Interviewer: The target is nickel superoxide dismutase from Gammaproteobacteria: MFKIEKVSAHCDVPCGVYDPGEAQYAALSVIRFMDLINEMSDSNNFNKDDLAKFTRLVQQKEEHSIIAKNAVAVIWGDYFKEPQIEKHPGVHDLVHSIMMDGSKCKQGLHREDGLSLLSKINEFAEMFWATKETETEKKISPYAPNLEVVVPVLKSA

The starting minibinder is: HHHHEEEEALKKQVYVAGRLVRHNPDFNAQFLFNMLDLILDLIYEEVDPEALAAEAEQLDDELEEREERKGRHHEEHRERREERRRRYHH

Structure prediction before any mutation:
């Protein structure tokens, strides 16, 4: 046994820093990997080097699906306590739905599952920032796949 | 060692292909079939043919069940596999 997984139910580290951005980035990455995988599947010339690249893309999609689920689970488990849950009674159903979409994204190649995952993570981000009394807005990601993300309105430097 | 690294890469590619076939019934079937053919060709060139032939046959049978109306691909694949197996036993 080389590593012991720690359960963070009681947070042994001061956990004042939570940001749904990690989950959002992971979901965008999943969709990007799906786009690249589907683009390769349309190729007329699929050789040994393409097979290696295709395999790596599928593995990266799987890893980022797990990252997205874990990032949401950490915020949901460690940050959302009774006061946050009372304000957002739908959060448990939303998180469960995110876990189902994340599993579909891990196993599958359907872009619409990635879009659903991102949309639900954005809804979760809105809930999170509302508990921080922080306004949010929808912005287009400046990198592929160029999709909407919910971002907090930050103070000017 | 080259043989070990190449065998591990092929095993990973077989497992990835197997997961894709099992979980993506509506994904581009012609592409999956071509990918499996390439994997099988590489298996006969790079690894212990007895150990991996059974795994490749299982994957081919799973894809064949999805492509029942396209038996020509299965016949071409089977012919190629038999030819390569004869080479390995020399």

Designer: All structures and outcomes here are computed predictions, not measurements.

Interviewer: Binder Gln13, in helix 1, rests against target Leu51 and Thr55. Should p.Gln13Asn be considered a gain-of-binding replacement?

Designer: Yes, it gains predicted binding. The shorter amide keeps Leu51 and hydrogen-bonds to Thr55, which may explain the gain. This becomes the template, the best design so far, on which the next trial builds.

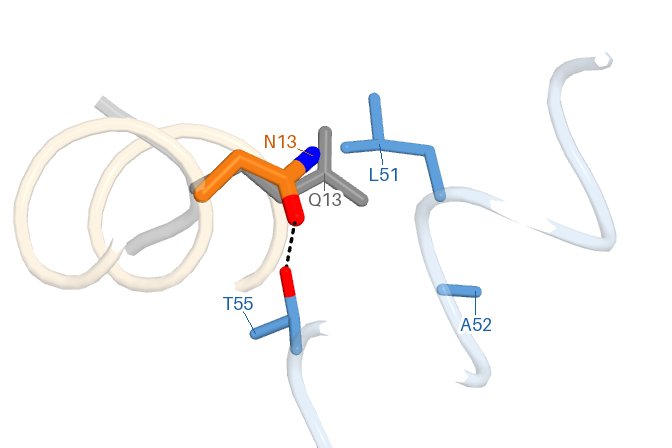
Binder p.Gln13Asn, old side chain gray and new orange, with target Leu51, Ala52 and Thr55 in blue. Throughout, dashed lines are the polar contacts of just the one model drawn; the description keeps to bonds found in a majority of the models.

Interviewer: Binder loop residue Asp48 has no steady target contact. Is p.Asp48Gly an improvement over the template?

Designer: No, it's a predicted step backward. Glycine makes no contact either. Elsewhere, binder Leu20 gains target Leu109, but binder Tyr15 and Val16 lose target Glu62 and Phe54 respectively, suggesting an indirect cost.

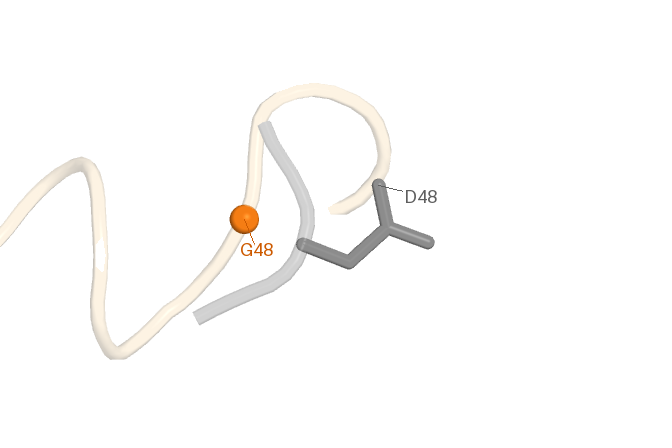
Binder p.Asp48Gly, with the old binder overlaid on the new pose.

Interviewer: Binder Phe31, in helix 2, touches target Ser41, Phe46 and Phe54. How would p.Phe31Arg change engagement?

Designer: It greatly weakens predicted engagement, leaving no reliable pose. That aromatic patch probably accommodates a charge poorly.

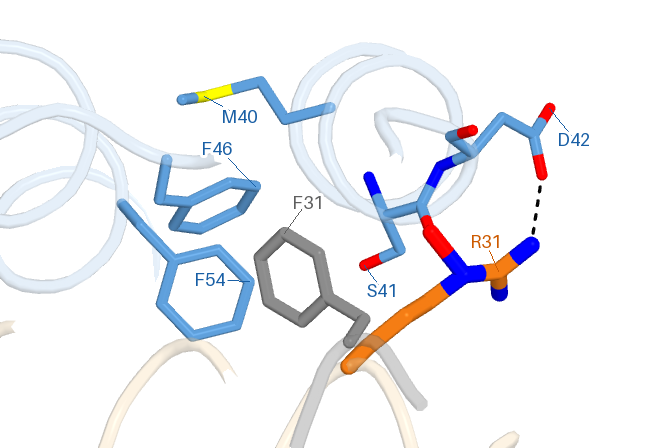
Binder p.Phe31Arg with target Ser41, Phe46 and Phe54.

Interviewer: Binder Lys12 touches target Gln59. In the binder's loop, Asn24 hydrogen-bonds to the target backbone at Gln107 and Leu109, while Phe27 meets target Ser41, Phe54 and Leu109. Are p.Lys12Tyr, p.Asn24Tyr and p.Phe27Gln together likely to hurt?

Designer: Yes, they likely hurt badly, and no convincing pose emerges. Lost hydrogen bonds and aromatic packing are plausible causes, but no single replacement can be blamed.

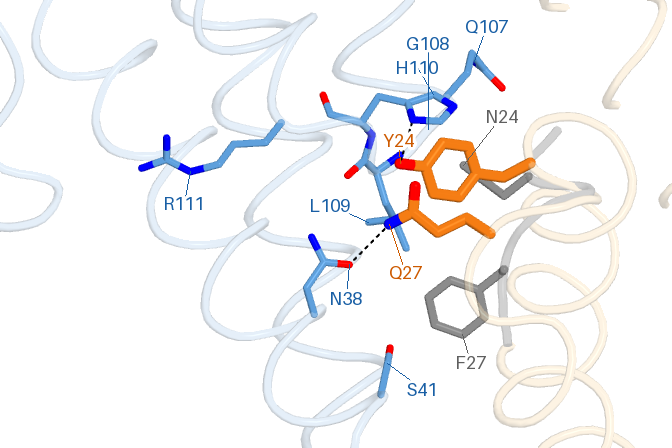
Binder p.Asn24Tyr and p.Phe27Gln with target Ser41, Gln107 and Leu109.

Interviewer: Binder Leu42, in helix 2, lies against target Lys48. After p.Leu42Tyr, does binding go down?

Designer: Yes, predicted binding falls sharply, and the binder's placement becomes uncertain. The larger ring may not fit there.

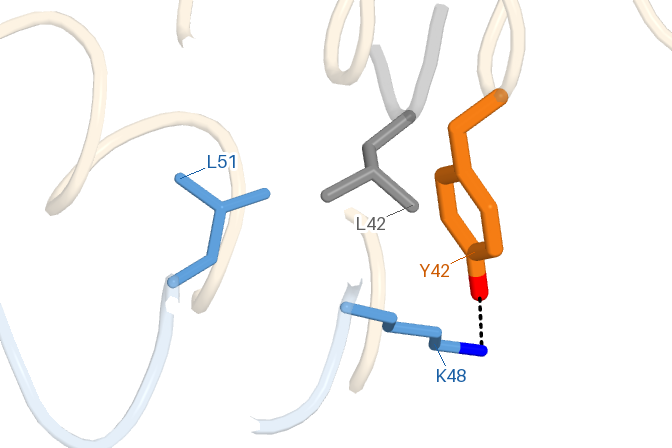
Binder p.Leu42Tyr with target Lys48 and Leu51.

Interviewer: Binder Lys12, in helix 1, touches target Gln59, while Asp60 and Lys70, in binder helix 3, lack steady target contacts. Do p.Lys12Ala, p.Asp60Leu and p.Lys70Arg leave binding intact?

Designer: Yes, and they improve predicted binding, so all enter the template. Ala12 only grazes target Thr55 and Gln59, and the other two still lack contacts. Binder Leu20 regains target Leu109 and binder Glu46 forms a salt bridge with target Lys48, while binder His23 loosens from target Gln107. The credit can't be apportioned.

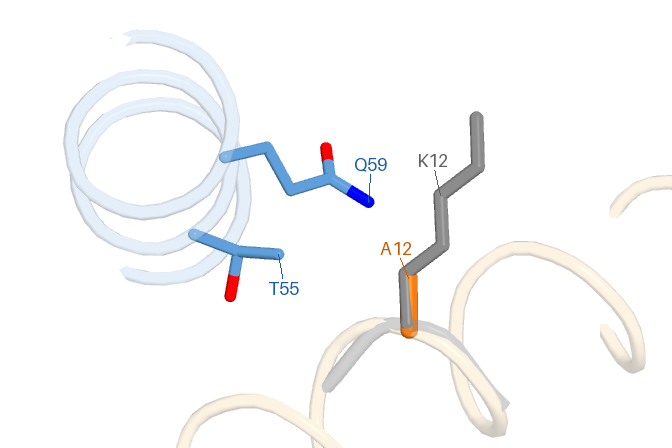
Binder p.Lys12Ala with target Thr55 and Gln59.

Interviewer: Binder His23, in helix 1, now just brushes target Gln107. Should p.His23Asn count as a gain?

Designer: No, predicted binding is about the same, so the template stays. Asparagine also only brushes Gln107, suggesting this contact contributes little.

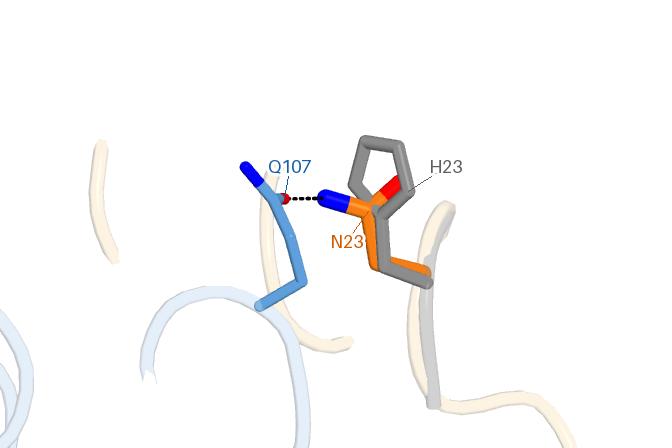
Binder p.His23Asn with target Gln107.

Interviewer: Binder Leu38, in helix 2, sits against target Phe46, Asn47 and Leu51. Is p.Leu38Pro an improvement?

Designer: No, it's a large predicted step backward, without a dependable pose. Proline lacks the backbone amide hydrogen a helix uses, so it probably distorts the helix while removing leucine's packing.

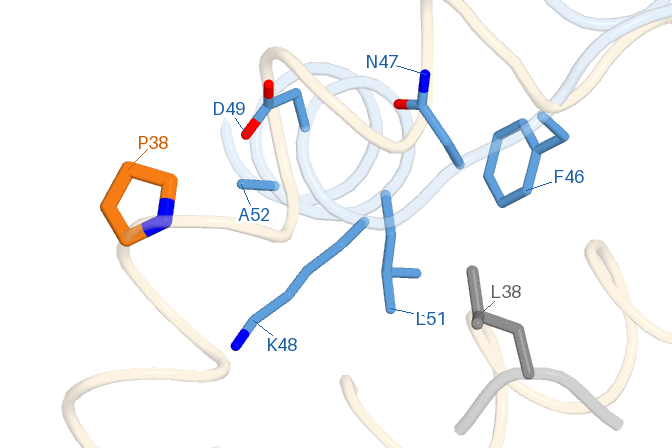
Binder p.Leu38Pro overlaid on the earlier pose, with target Phe46, Asn47 and Leu51.

Interviewer: Binder Val16, in helix 1, nestles against target Phe54, Thr55 and Val58. How would p.Val16His change engagement?

Designer: Modelled engagement weakens greatly, with no trustworthy arrangement. Histidine is probably too large and polar for this mostly nonpolar spot.

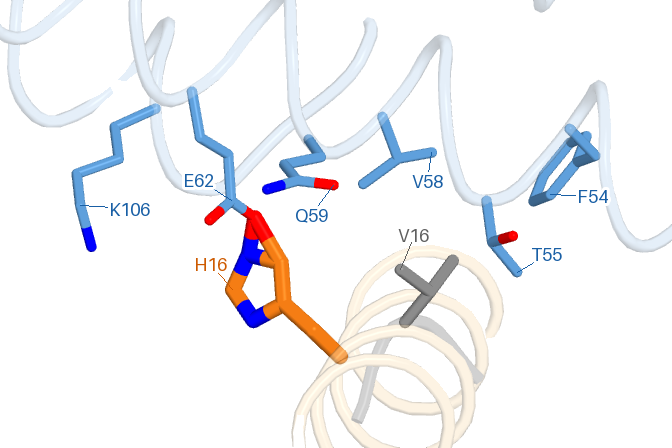
Binder p.Val16His with target Phe54, Thr55 and Val58.

Interviewer: Binder Asn13 touches target Leu51 and hydrogen-bonds to target Thr55. Is p.Asn13His likely to hurt?

Designer: No, the predicted interaction stays about the same. Histidine keeps both contacts and also leans on Thr55, so the hydrogen bond may matter more than which residue supplies it. The template keeps asparagine.

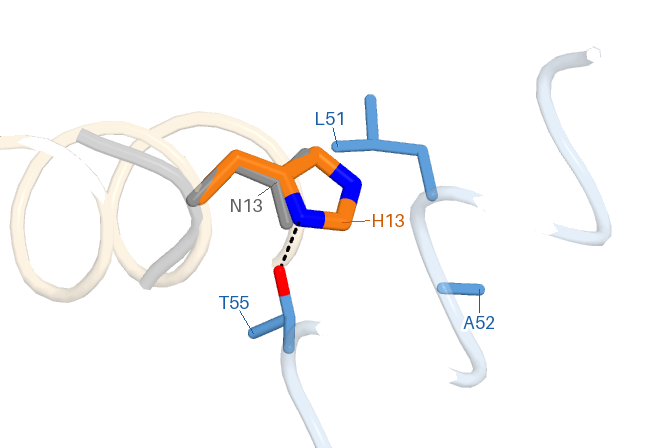
Binder p.Asn13His with target Leu51, Ala52 and Thr55.

Interviewer: Binder loop residue Pro49 has no lasting target contact. After p.Pro49Leu, does binding go down?

Designer: No, predicted binding goes up instead, and the replacement joins the template. Leucine has no lasting contact either, so the contacts don't explain this.

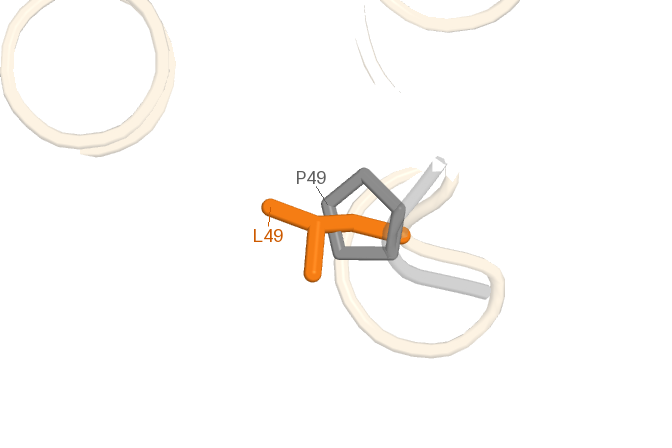
Binder p.Pro49Leu, with no target residue close enough to draw.

Interviewer: Binder Arg72, in another loop, also lacks a steady target partner. Does p.Arg72His leave binding intact?

Designer: Yes, predicted binding is essentially untouched, consistent with histidine finding no partner either. The template keeps arginine.

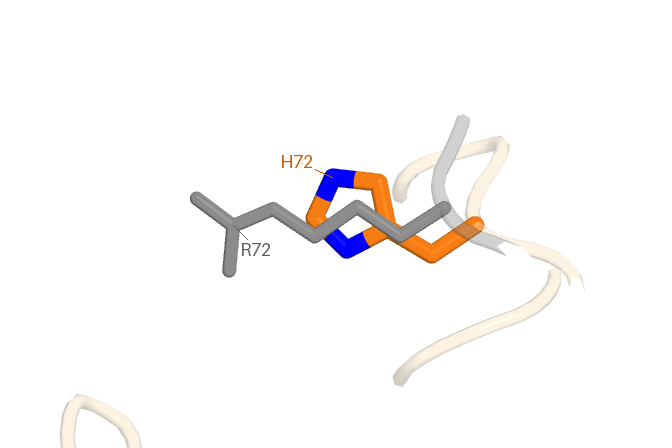
Binder p.Arg72His, with no target residue nearby.

Interviewer: Back to binder Val16, against target Phe54, Thr55 and Val58. Should p.Val16Ser be considered a gain?

Designer: No, it loses much predicted binding. Serine keeps Thr55 and Val58 but misses Phe54. A new salt bridge from binder Glu6 to target Lys48, and packing of binder Arg19 against target Glu62, don't compensate. Together with the histidine trial, this suggests the position needs compact, nonpolar bulk.

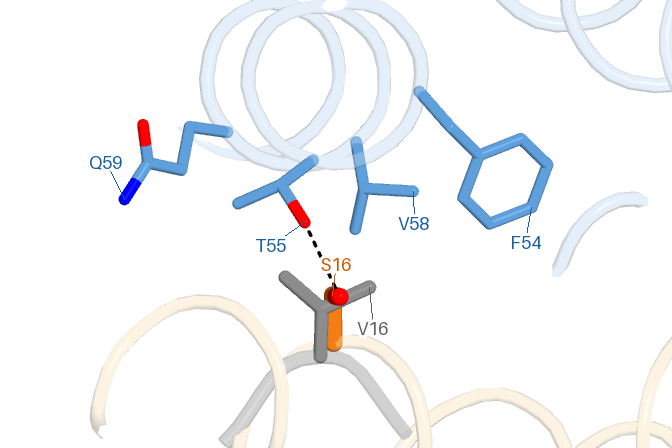
Binder p.Val16Ser with target Phe54, Thr55 and Val58.

Interviewer: Binder Asn24 hydrogen-bonds to the backbone of target Gln107 and Leu109, and rests on the latter. Is p.Asn24Leu an improvement?

Designer: No, it's a major predicted setback, with no credible pose. Leucine is similar in size, but its side chain cannot hydrogen-bond, so those bonds probably anchor the loop.

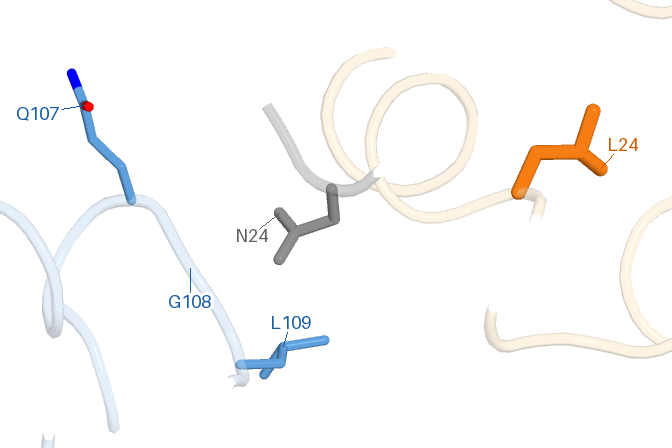
Binder p.Asn24Leu overlaid on the earlier pose, with target Gln107, Gly108 and Leu109.

Interviewer: Binder Phe31 still meets target Ser41, Phe46 and Phe54. How would p.Phe31Asn change engagement?

Designer: It weakens predicted engagement severely. The pose shifts, asparagine merely skims target Ser41 and Leu109, and binder Asn28 loses its hydrogen bond to the Ser41 backbone. Since arginine also fares badly, the nonpolar ring itself seems important.

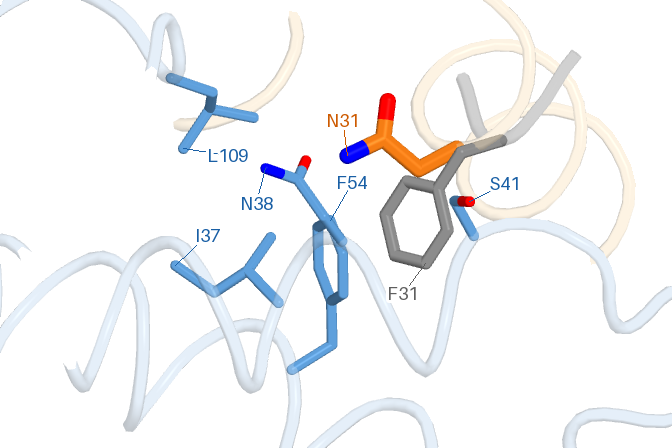
Binder p.Phe31Asn, the old binder overlaid on the new pose, with target Ser41, Phe54 and Leu109.

Interviewer: Binder Arg19, in helix 1, forms a salt bridge with target Glu62 and touches target Gln107. Binder Asn24 holds the target backbone, and binder Phe27 meets target Ile37, Ser41, Phe54 and Leu109. Would p.Arg19Phe, p.Asn24Lys and p.Phe27Arg together hurt?

Designer: Yes, the expected harm is large, and the binder can't be reliably placed. The salt bridge, backbone bonds and loop packing are probably all disrupted, though this trial can't separate their effects.

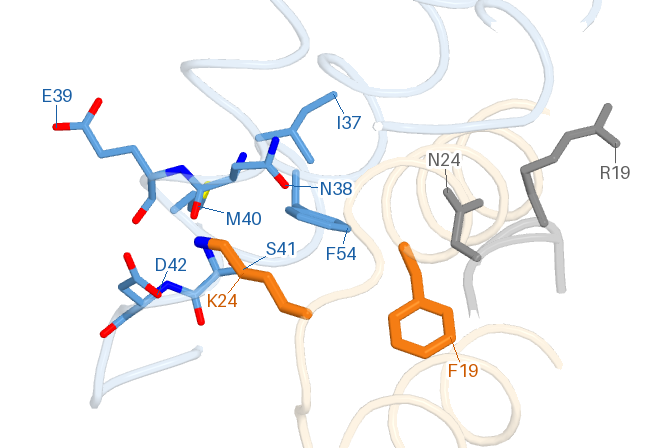
Binder p.Arg19Phe and p.Asn24Lys overlaid on the earlier pose, with target Ile37, Ser41 and Phe54.

Interviewer: Binder Asp48 still has no steady target contact. On the present template, does p.Asp48Gly leave binding intact?

Designer: Yes, and it improves predicted binding, so it is kept. Glycine makes no contact, and binder Glu46 loses its salt bridge to target Lys48, so the contacts don't explain the gain. The same replacement hurts on the earlier template. Perhaps neighbouring Leu49 changes what the loop prefers, but other positions differ too.

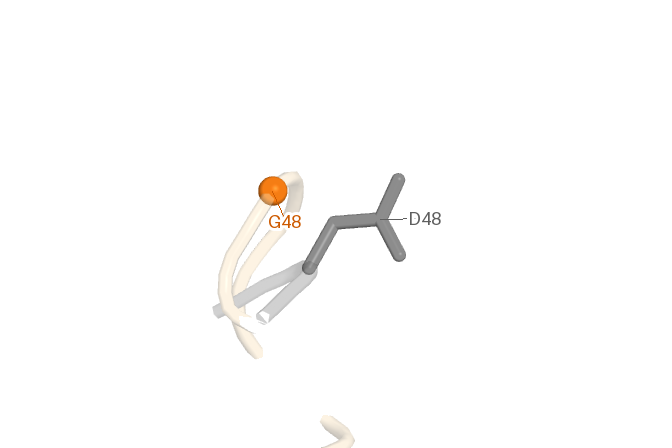
Binder p.Asp48Gly, with no target residue within drawing range.

Interviewer: Binder Arg19 pairs with target Glu62 and touches target Gln107, but lies near the target's similarly charged Lys106. Should p.Arg19His count as a gain?

Designer: No, it loses predicted binding. Histidine still touches Gln107 and hydrogen-bonds to its backbone and to Glu62, but the salt bridge goes, as do binder Tyr15's contacts with Glu62. Those losses apparently outweigh any relief from repulsion.

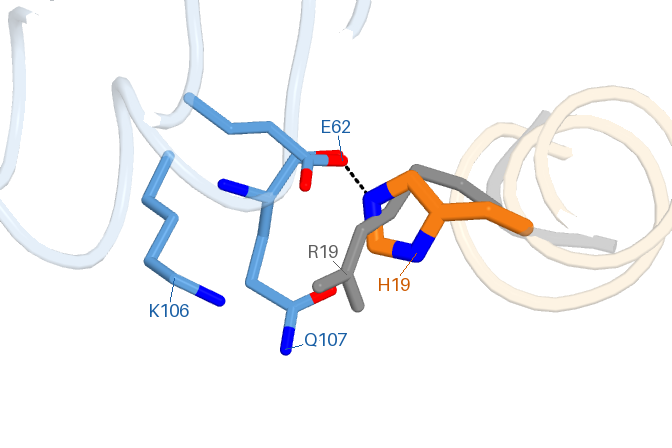
Binder p.Arg19His with target Glu62, Lys106 and Gln107.

Interviewer: Which design is best overall?

Designer: The one carrying p.Lys12Ala, p.Gln13Asn, p.Asp48Gly, p.Pro49Leu, p.Asp60Leu and p.Lys70Arg. It is predicted to be far better than the start, with a confidently modelled interface: HHHHEEEEALKANVYVAGRLVRHNPDFNAQFLFNMLDLILDLIYEEVGLEALAAEAEQLLDELEEREERRGRHHEEHRERREERRRRYHH

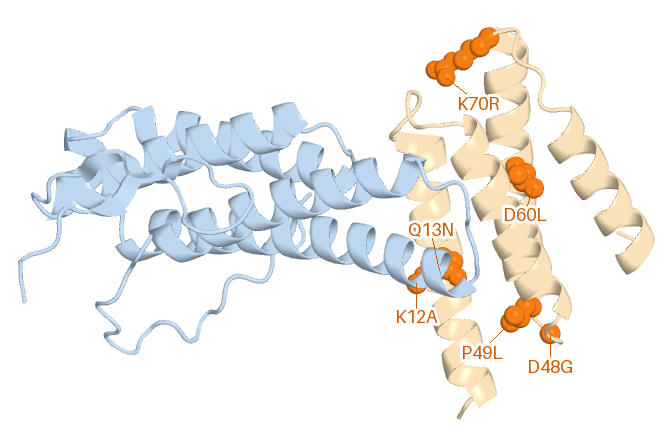
The final complex, target pale blue and binder pale orange, with side chains that differ from the start as orange spheres.

Interviewer: What does this target want from a binder?

Designer: The predictions favor a nonpolar face over target Phe46, Leu51, Phe54 and Val58. On the binder, that means compact Val16, aromatic Phe31 and helix-friendly Leu38, with Leu42 beside target Lys48. Binder Leu20, Phe27, Met35 and Ile39 add packing, though none is tested alone.

Around that face, they favor specific polar partners on the binder: Asn24 for the backbone of target Gln107 and Leu109, positively charged Arg19 alongside Tyr15 for target Glu62, and asparagine or histidine at position 13 for target Thr55.

They disfavor polar or charged side chains at binder positions 16 and 31, proline at 38, tyrosine at 42, and giving up the hydrogen bonds at 24 or the salt bridge at 19. Loop replacements away from the target can help, but their predicted effect may reverse from one template to another.